User: The target is a cyclic nucleotide-binding domain-containing protein: MDLLEIFSDSEDLVDFPAGSVIITEGQEGDLMYVVMDGEAVISLKEKELATAGPGEIIGEMALINSEIRSATVTARTDCTLAQIDQKSFESLLRYVPDFSMHVMNVLANRLQTAYDLIE

The starting nanobody, numbered sequentially, is: EVQLVESGGGLVQPGGSLRLSCAASGFIGEYDVDSWVRQAPGKGLEWVAVIVWRSGVIDYVDSVKGRFTISRDNAKKSLYLQMNSLRAEDTAVYYCARGSLQDFIAGNIDKAVRGQGTLVTVSS

Modelled complex:
């Protein structure tokens, strides 16, 4: 499953310069993103939890079970992101069965990182 | 270069059946879709049926579910639409189309490559 290929011709691209905030924890959100180029950092309370590079997703939690952003995402480099709203998310689940496994793997890896932070 | 040629249209009475064929040549990516779209007189394009190449997932517009069946033959590079229990409302020019999954999800039907079309007329 290759999100870069799926979104290679997307008209819903946005750019974030290095250092800018893409997602702020605690705010409402209704979009997720695919990193098409660049690197973003996922953090909570100023603690780095994960990074996301090309082909990886950010902001998916707002579409799964809450409209509230669970983490802050910041562009480490200049980033180009594809935007995915709720309708497109549901369509990906329907038409790209591997997308569900991809989302579950992302969540599992981020959960494992959170476990590793517990002493 | 993608080229698509539809055939099998014609005049049929309500309740009748037709099978449309599409000879498809050229590139198809794993996340491309093949579909049937139609244009009724004085109306815009409407997707009818879709198959996603990699996953094989098939879907239909509600008005044709249970009556139409999309299929493909990968060896012959052909796409088919079996249309049963035809109604006057099914009268349209039918096109086979090839485009990206992203465009299909976004509803951008007119960005797909399509052939010249084949006319289906359902009339008493």
């Amino acid at each position: 499953m290759d999100l870069l290929e799926i979104f290679s011709d997307s008209e819903d691209l946005v750019d974030f310069p290095a250092g800018s905030v893409i997602i702020t924890e605690g705010q409402e959100g209704d979009l997720m993103y695919v990193v098409m180029d660049g690197e973003a950092v996922i953090s909570l309370k100023e603690k780095e939890l994960a990074t996301a590079g090309p082909g990886e997703i950010i902001g998916e939690m707002a579409l799964i079970n809450s409209e509230i952003r669970s983490a802050t995402v910041t562009a480490r480099t200049d980033c180009t992101l594809a935007q995915i709203d709720q309708k497109s998310f549901e369509s990906l689940l329907r038409y790209v069965p591997d997308f569900s496994m991809h989302v579950m793997n992302v969540l599992a890896n981020r959960l494992q990182t959170a476990y590793d932070l517990i002493e | 270069e993608v080229q698509l040629v539809e055939s099998g249209g014609g005049l049929v009475q309500p309740g009748g059946s037709l099978r449309l064929s599409c000879a498809a040549s050229g590139f198809i990516g794993e996340y491309d879709v093949d579909s049937w779209v139609r244009q009724a007189p004085g109306k815009g394009l409407e997707w009818v049926a879709v198959i996603v190449w990699r996953s094989g997932v098939i879907d239909y517009v509600d008005s044709v579910k249970g009556r139409f069946t999309i299929s493909r033959d990968n060896a012959k590079k052909s796409l088919y639409l079996q249309m049963n229990s035809l109604r006057a409302e099914d009268t349209a020019v039918y096109y086979c189309a090839r485009g990206s999954l992203q465009d299909f999800i976004a509803g951008n039907i007119d960005k797909a490559v399509r052939g010249q079309g084949t006319l289906v007329t359902v009339s008493s």

Model: Every structure and outcome here is predicted, and none is measured.

User: The first design makes V57I, Q102A and N108R in the binder. V57 in CDR2 touches target Y95 and P97; in CDR3, Q102 touches target F7 and S10, while N108 has no lasting contact. Is this an improvement?

Model: Yes, a predicted improvement, and it becomes the current lead. I57 keeps the same partners, A102 keeps target F7, and R108 lies against target E11 and forms a salt bridge with D12. A positive charge plausibly suits that acidic loop, but no mutation is isolated here.

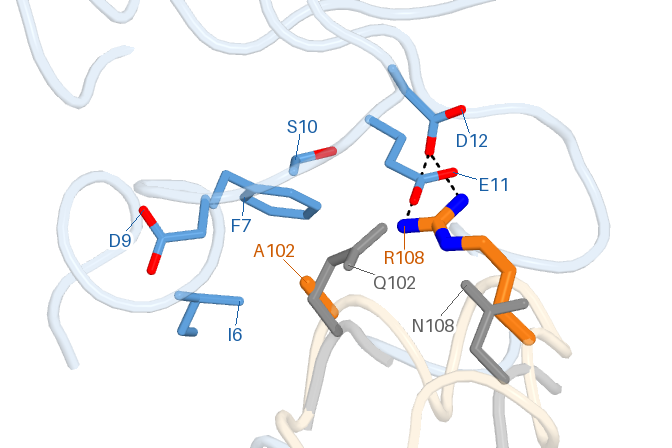
Q102A and N108R near target F7, E11 and D12, with old side chains gray, new ones orange and target residues blue. These views use one predicted model apiece and draw its polar contacts as dashes; only those that persist from model to model count as bonds in the text.

User: Y31 in CDR1 touches target D2, E5 and I6, hydrogen bonding to D2's backbone. A102 meets target F7, and F104 in CDR3 meets target Y95. Do Y31H, A102M and F104W tighten or loosen the modelled complex?

Model: They loosen it. M102 adds target I6, but H31 holds only target E5, and W104 merely grazes target Y95. Either loss could be responsible.

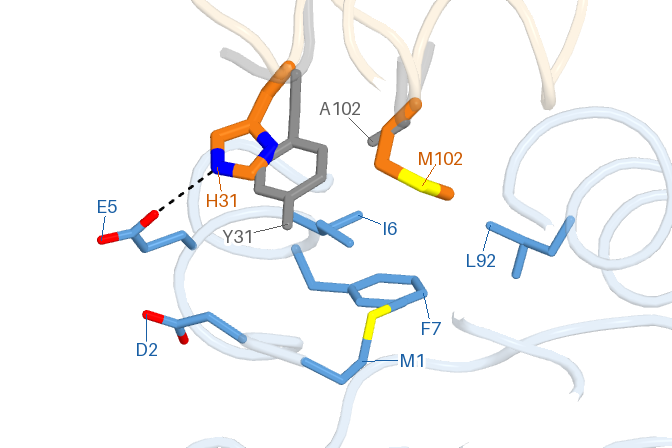
Y31H and A102M near target D2, E5, I6 and F7.

User: Y31 sits at the target's N-terminus and I57 on target Y95 and P97. I105 in CDR3 touches target F7, S91 and L92, and its backbone hydrogen bonds to S88. Are Y31W, I57W and I105T bad news for binding?

Model: Yes, very bad news in the prediction. No reliable binding arrangement emerges, so contacts cannot explain it. Crowding by the tryptophans or lost hydrophobic surface at 105 may contribute.

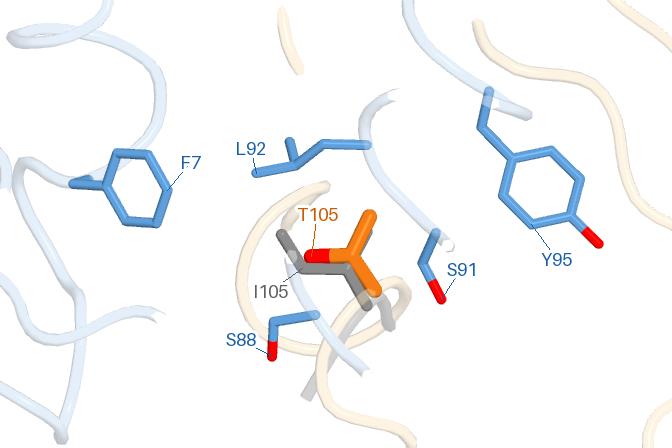
I105T with target F7, S88, S91 and L92.

User: A112 in CDR3 has no lasting target contact. Does the A112S design bind more tightly or more loosely than the current lead?

Model: Neither; it is predicted to bind about as well and is not kept. S112 also stays off the target, probably explaining the tolerance.

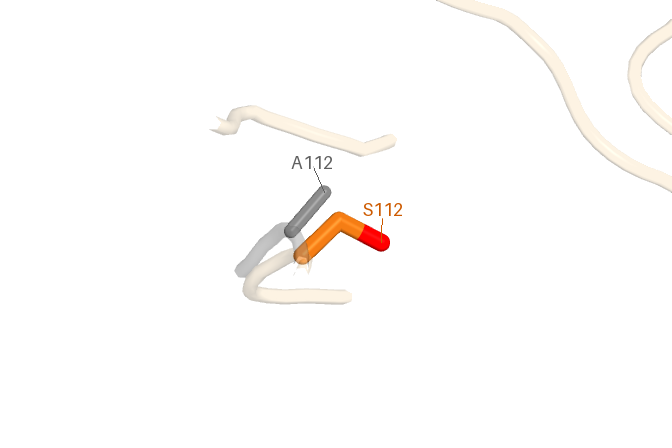
A112S, with no target residue close enough to draw.

User: I57 rests on target Y95 and P97. Is binding worse or better with the reversion I57V?

Model: Predicted binding is unchanged, and I57 stays. Valine reaches the same partners, suggesting that the first design's gain comes from Q102A, N108R or both.

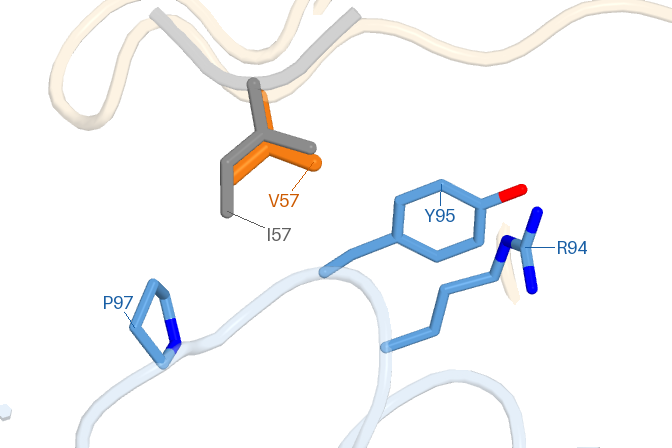
I57V beside target R94, Y95 and P97.

User: F104 leans against target Y95. Is F104M an improvement over the current lead?

Model: No, it is a predicted step backward. M104 still touches target Y95, but binder I105 loses target F7. The rigid ring may fit the tyrosine and support CDR3 better than a flexible chain.

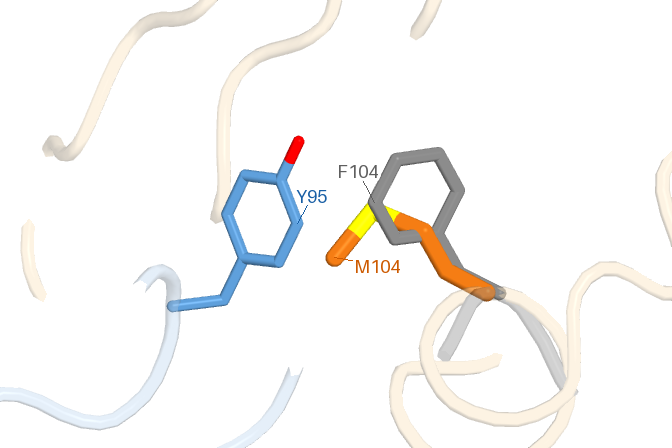
F104M beside target Y95.

User: Does I57Y, at the contact with target Y95 and P97, tighten or loosen the complex?

Model: It greatly loosens the modelled complex. Y57 keeps both partners and adds a hydrogen bond to target R94's backbone, while binder S55 loses target P97. These contacts hardly explain so large a drop; the ring may be too bulky here.

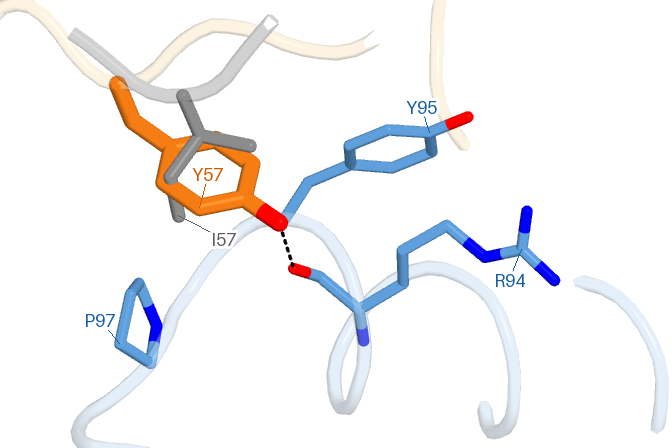
I57Y beside target R94, Y95 and P97.

User: D59 in CDR2 forms a salt bridge with target R94, and touches and hydrogen bonds to target Y95. Is D59L bad news?

Model: Yes, predicted binding is far worse. L59 still touches target Y95 but makes neither polar interaction, and binder V52 loses that tyrosine. Leucine is similar in size to aspartate, so the missing carboxylate is the likely cause.

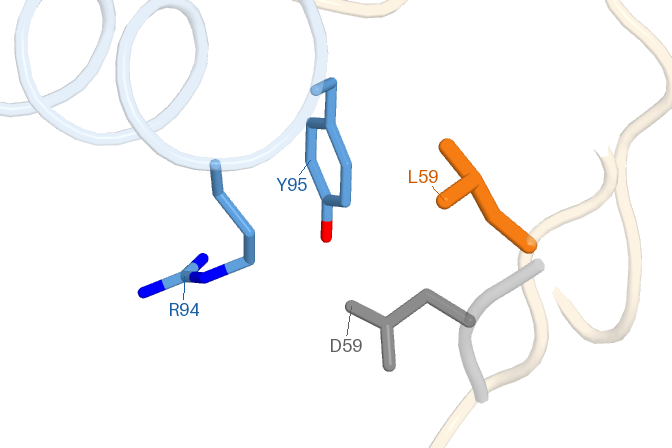
D59L beside target R94 and Y95.

User: A106 in CDR3 only brushes target D12 and S88. Does the A106Y design bind more tightly or more loosely?

Model: More tightly in the prediction, making it the current lead. Y106 settles against target F7, D12 and S88 and hydrogen bonds to Q83's backbone, although binder I105 loses target F7. The ring apparently fills space that alanine leaves empty, with its hydroxyl as an anchor.

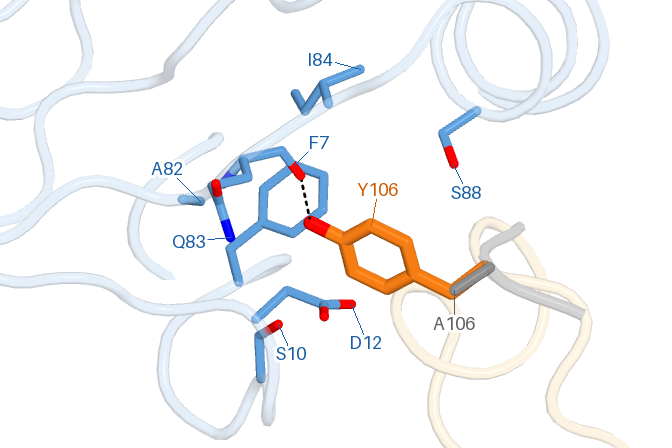
A106Y among target F7, D12, Q83 and S88.

User: D59 still pairs with target R94 and Y95. Is binding worse or better with D59S?

Model: It is predicted to be worse. S59 keeps the contact and hydrogen bond with target Y95 but loses the salt bridge, suggesting that the charge itself matters. The surviving bond may explain why serine costs less than leucine.

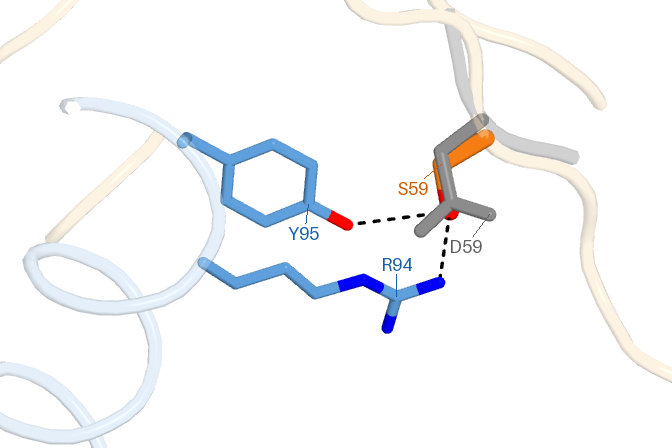
D59S beside target R94 and Y95.

User: R54 in CDR2 pairs with target D98 in the starting design but has no stable partner in the current lead. Is R54V an improvement?

Model: Yes, a computed improvement, and it is carried forward. V54 has no stable partner either, while binder S55 trades contact with target P97 for a hydrogen bond to Y95's backbone. That bond also appears with the neutral A112S, so contacts leave the gain unexplained. Valine may help settle the loop.

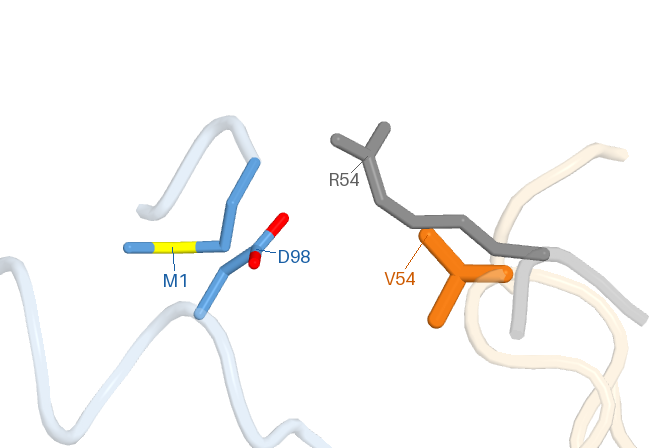
R54V with target M1 and D98.

User: D59 holds target R94 and Y95, A102 touches target F7, and Y106 reaches target F7, D12, Q83 and S88. Do D59W, A102W and Y106H tighten or loosen the complex?

Model: They loosen the modelled complex sharply. W102 spreads across target F7, S10, I84, S88 and L92, but W59 scarcely reaches its partners and H106 makes only a hydrogen bond to target S88. Losing both anchors probably outweighs the added surface.

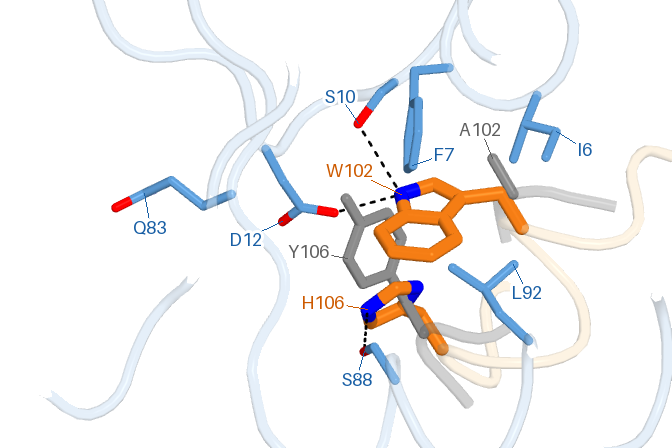
A102W and Y106H among target F7, S10, D12 and S88.

User: Y31 covers target D2, E5 and I6, I57 covers target Y95 and P97, and A102 meets target F7. Are Y31L, I57A and A102K bad news?

Model: Yes, bad news for predicted binding. K102 gains salt bridges to target D9 and D12, but L31 loses the backbone hydrogen bond and touches only target M1 and E5, while A57 hardly reaches target Y95. The new charge pairs seemingly fail to compensate.

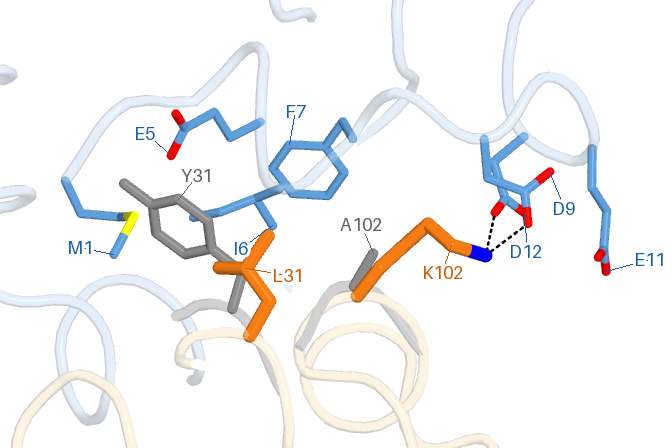
A102K and Y31L near target M1, E5, D9 and D12.

User: V52 in CDR2, D59 and F104 all touch target Y95, and D59 also pairs with target R94. Does a design with V52M, D59V and F104Y bind more tightly or more loosely?

Model: Far more loosely, by prediction. All three still touch target Y95, but the salt bridge and hydrogen bond at 59 vanish, as does binder S55's hydrogen bond. This echoes D59L, though the other mutations may contribute.

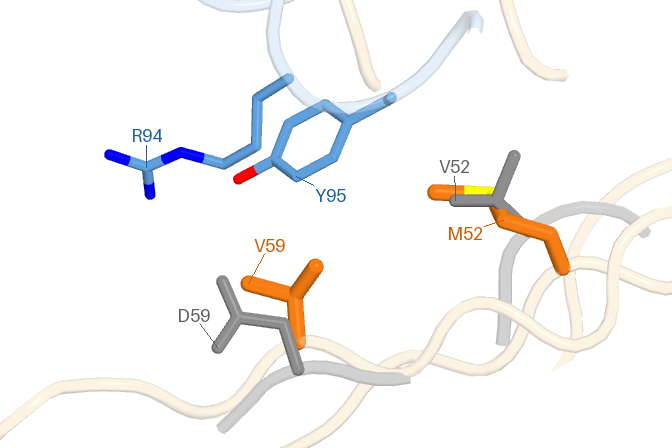
D59V and V52M beside target R94 and Y95.

User: R108 forms a salt bridge with target D12. Is binding worse or better with R108K?

Model: Neither; computed binding is unchanged, and R108 stays. Lysine makes the same bridge, so either positive side chain appears adequate.

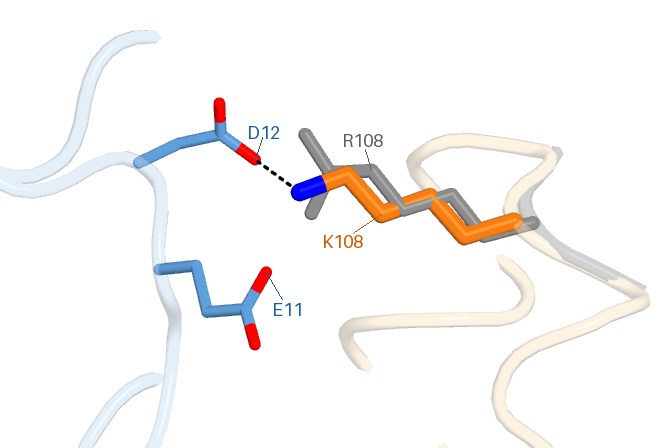
R108K beside target E11 and D12.

User: F104 touches target Y95, Y106 reaches target F7, D12, Q83 and S88, and K111 in CDR3 forms a salt bridge with target E11. Are F104L, Y106S and K111H an improvement?

Model: No, they are a predicted step backward. L104 keeps target Y95, but S106 only skims target D12 and S88, and H111 loses the bridge. Removing the tyrosine probably hurts, though its share cannot be separated.

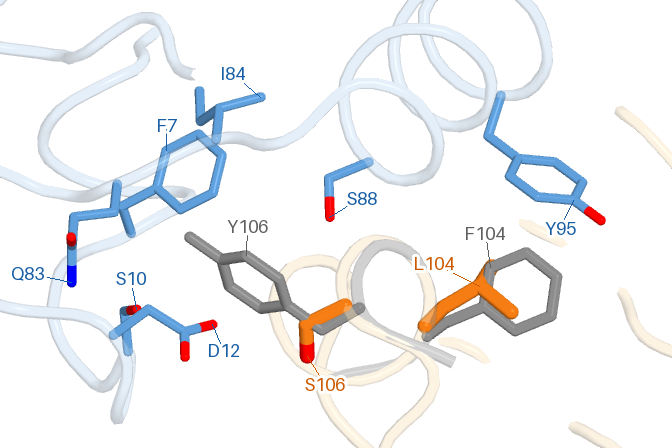
Y106S and F104L near target F7, D12, S88 and Y95.

User: Which design is best overall?

Model: The one carrying R54V, V57I, Q102A, A106Y and N108R, predicted to bind far better than the start, with a confidently modelled interface: EVQLVESGGGLVQPGGSLRLSCAASGFIGEYDVDSWVRQAPGKGLEWVAVIVWVSGIIDYVDSVKGRFTISRDNAKKSLYLQMNSLRAEDTAVYYCARGSLADFIYGRIDKAVRGQGTLVTVSS

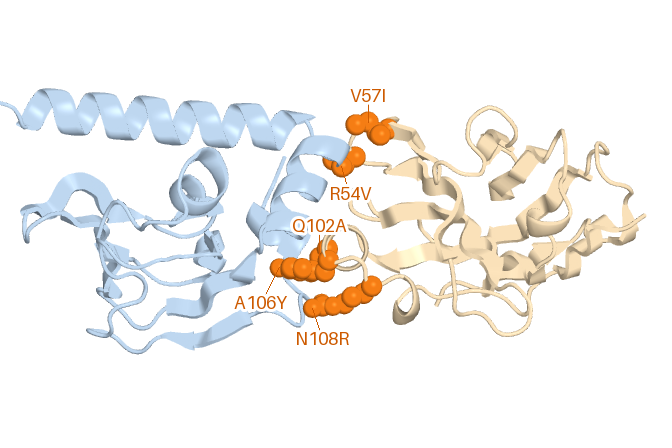
The final complex, with the target pale blue, the binder pale orange and mutated side chains as orange spheres.

User: What does this target want from a binder?

Model: The predictions most clearly favor aspartate at binder position 59, engaging target R94 and Y95, and tyrosine at 106, reaching target F7, D12, Q83 and S88. Around target Y95, they favor phenylalanine at 104 and valine or isoleucine at 57. Valine also beats arginine at 54, for unclear reasons.

With less direct support, they favor positive side chains at 108 and 111 facing target D12 and E11, tyrosine at 31 against the target's N-terminus, alanine at 102 on target F7, and isoleucine at 105 against target S88, S91 and L92.

They disfavor removing the charge at 59, especially for a hydrophobic residue, placing a bulky aromatic at 57, replacing the ring at 104 with a flexible chain, and shrinking 106.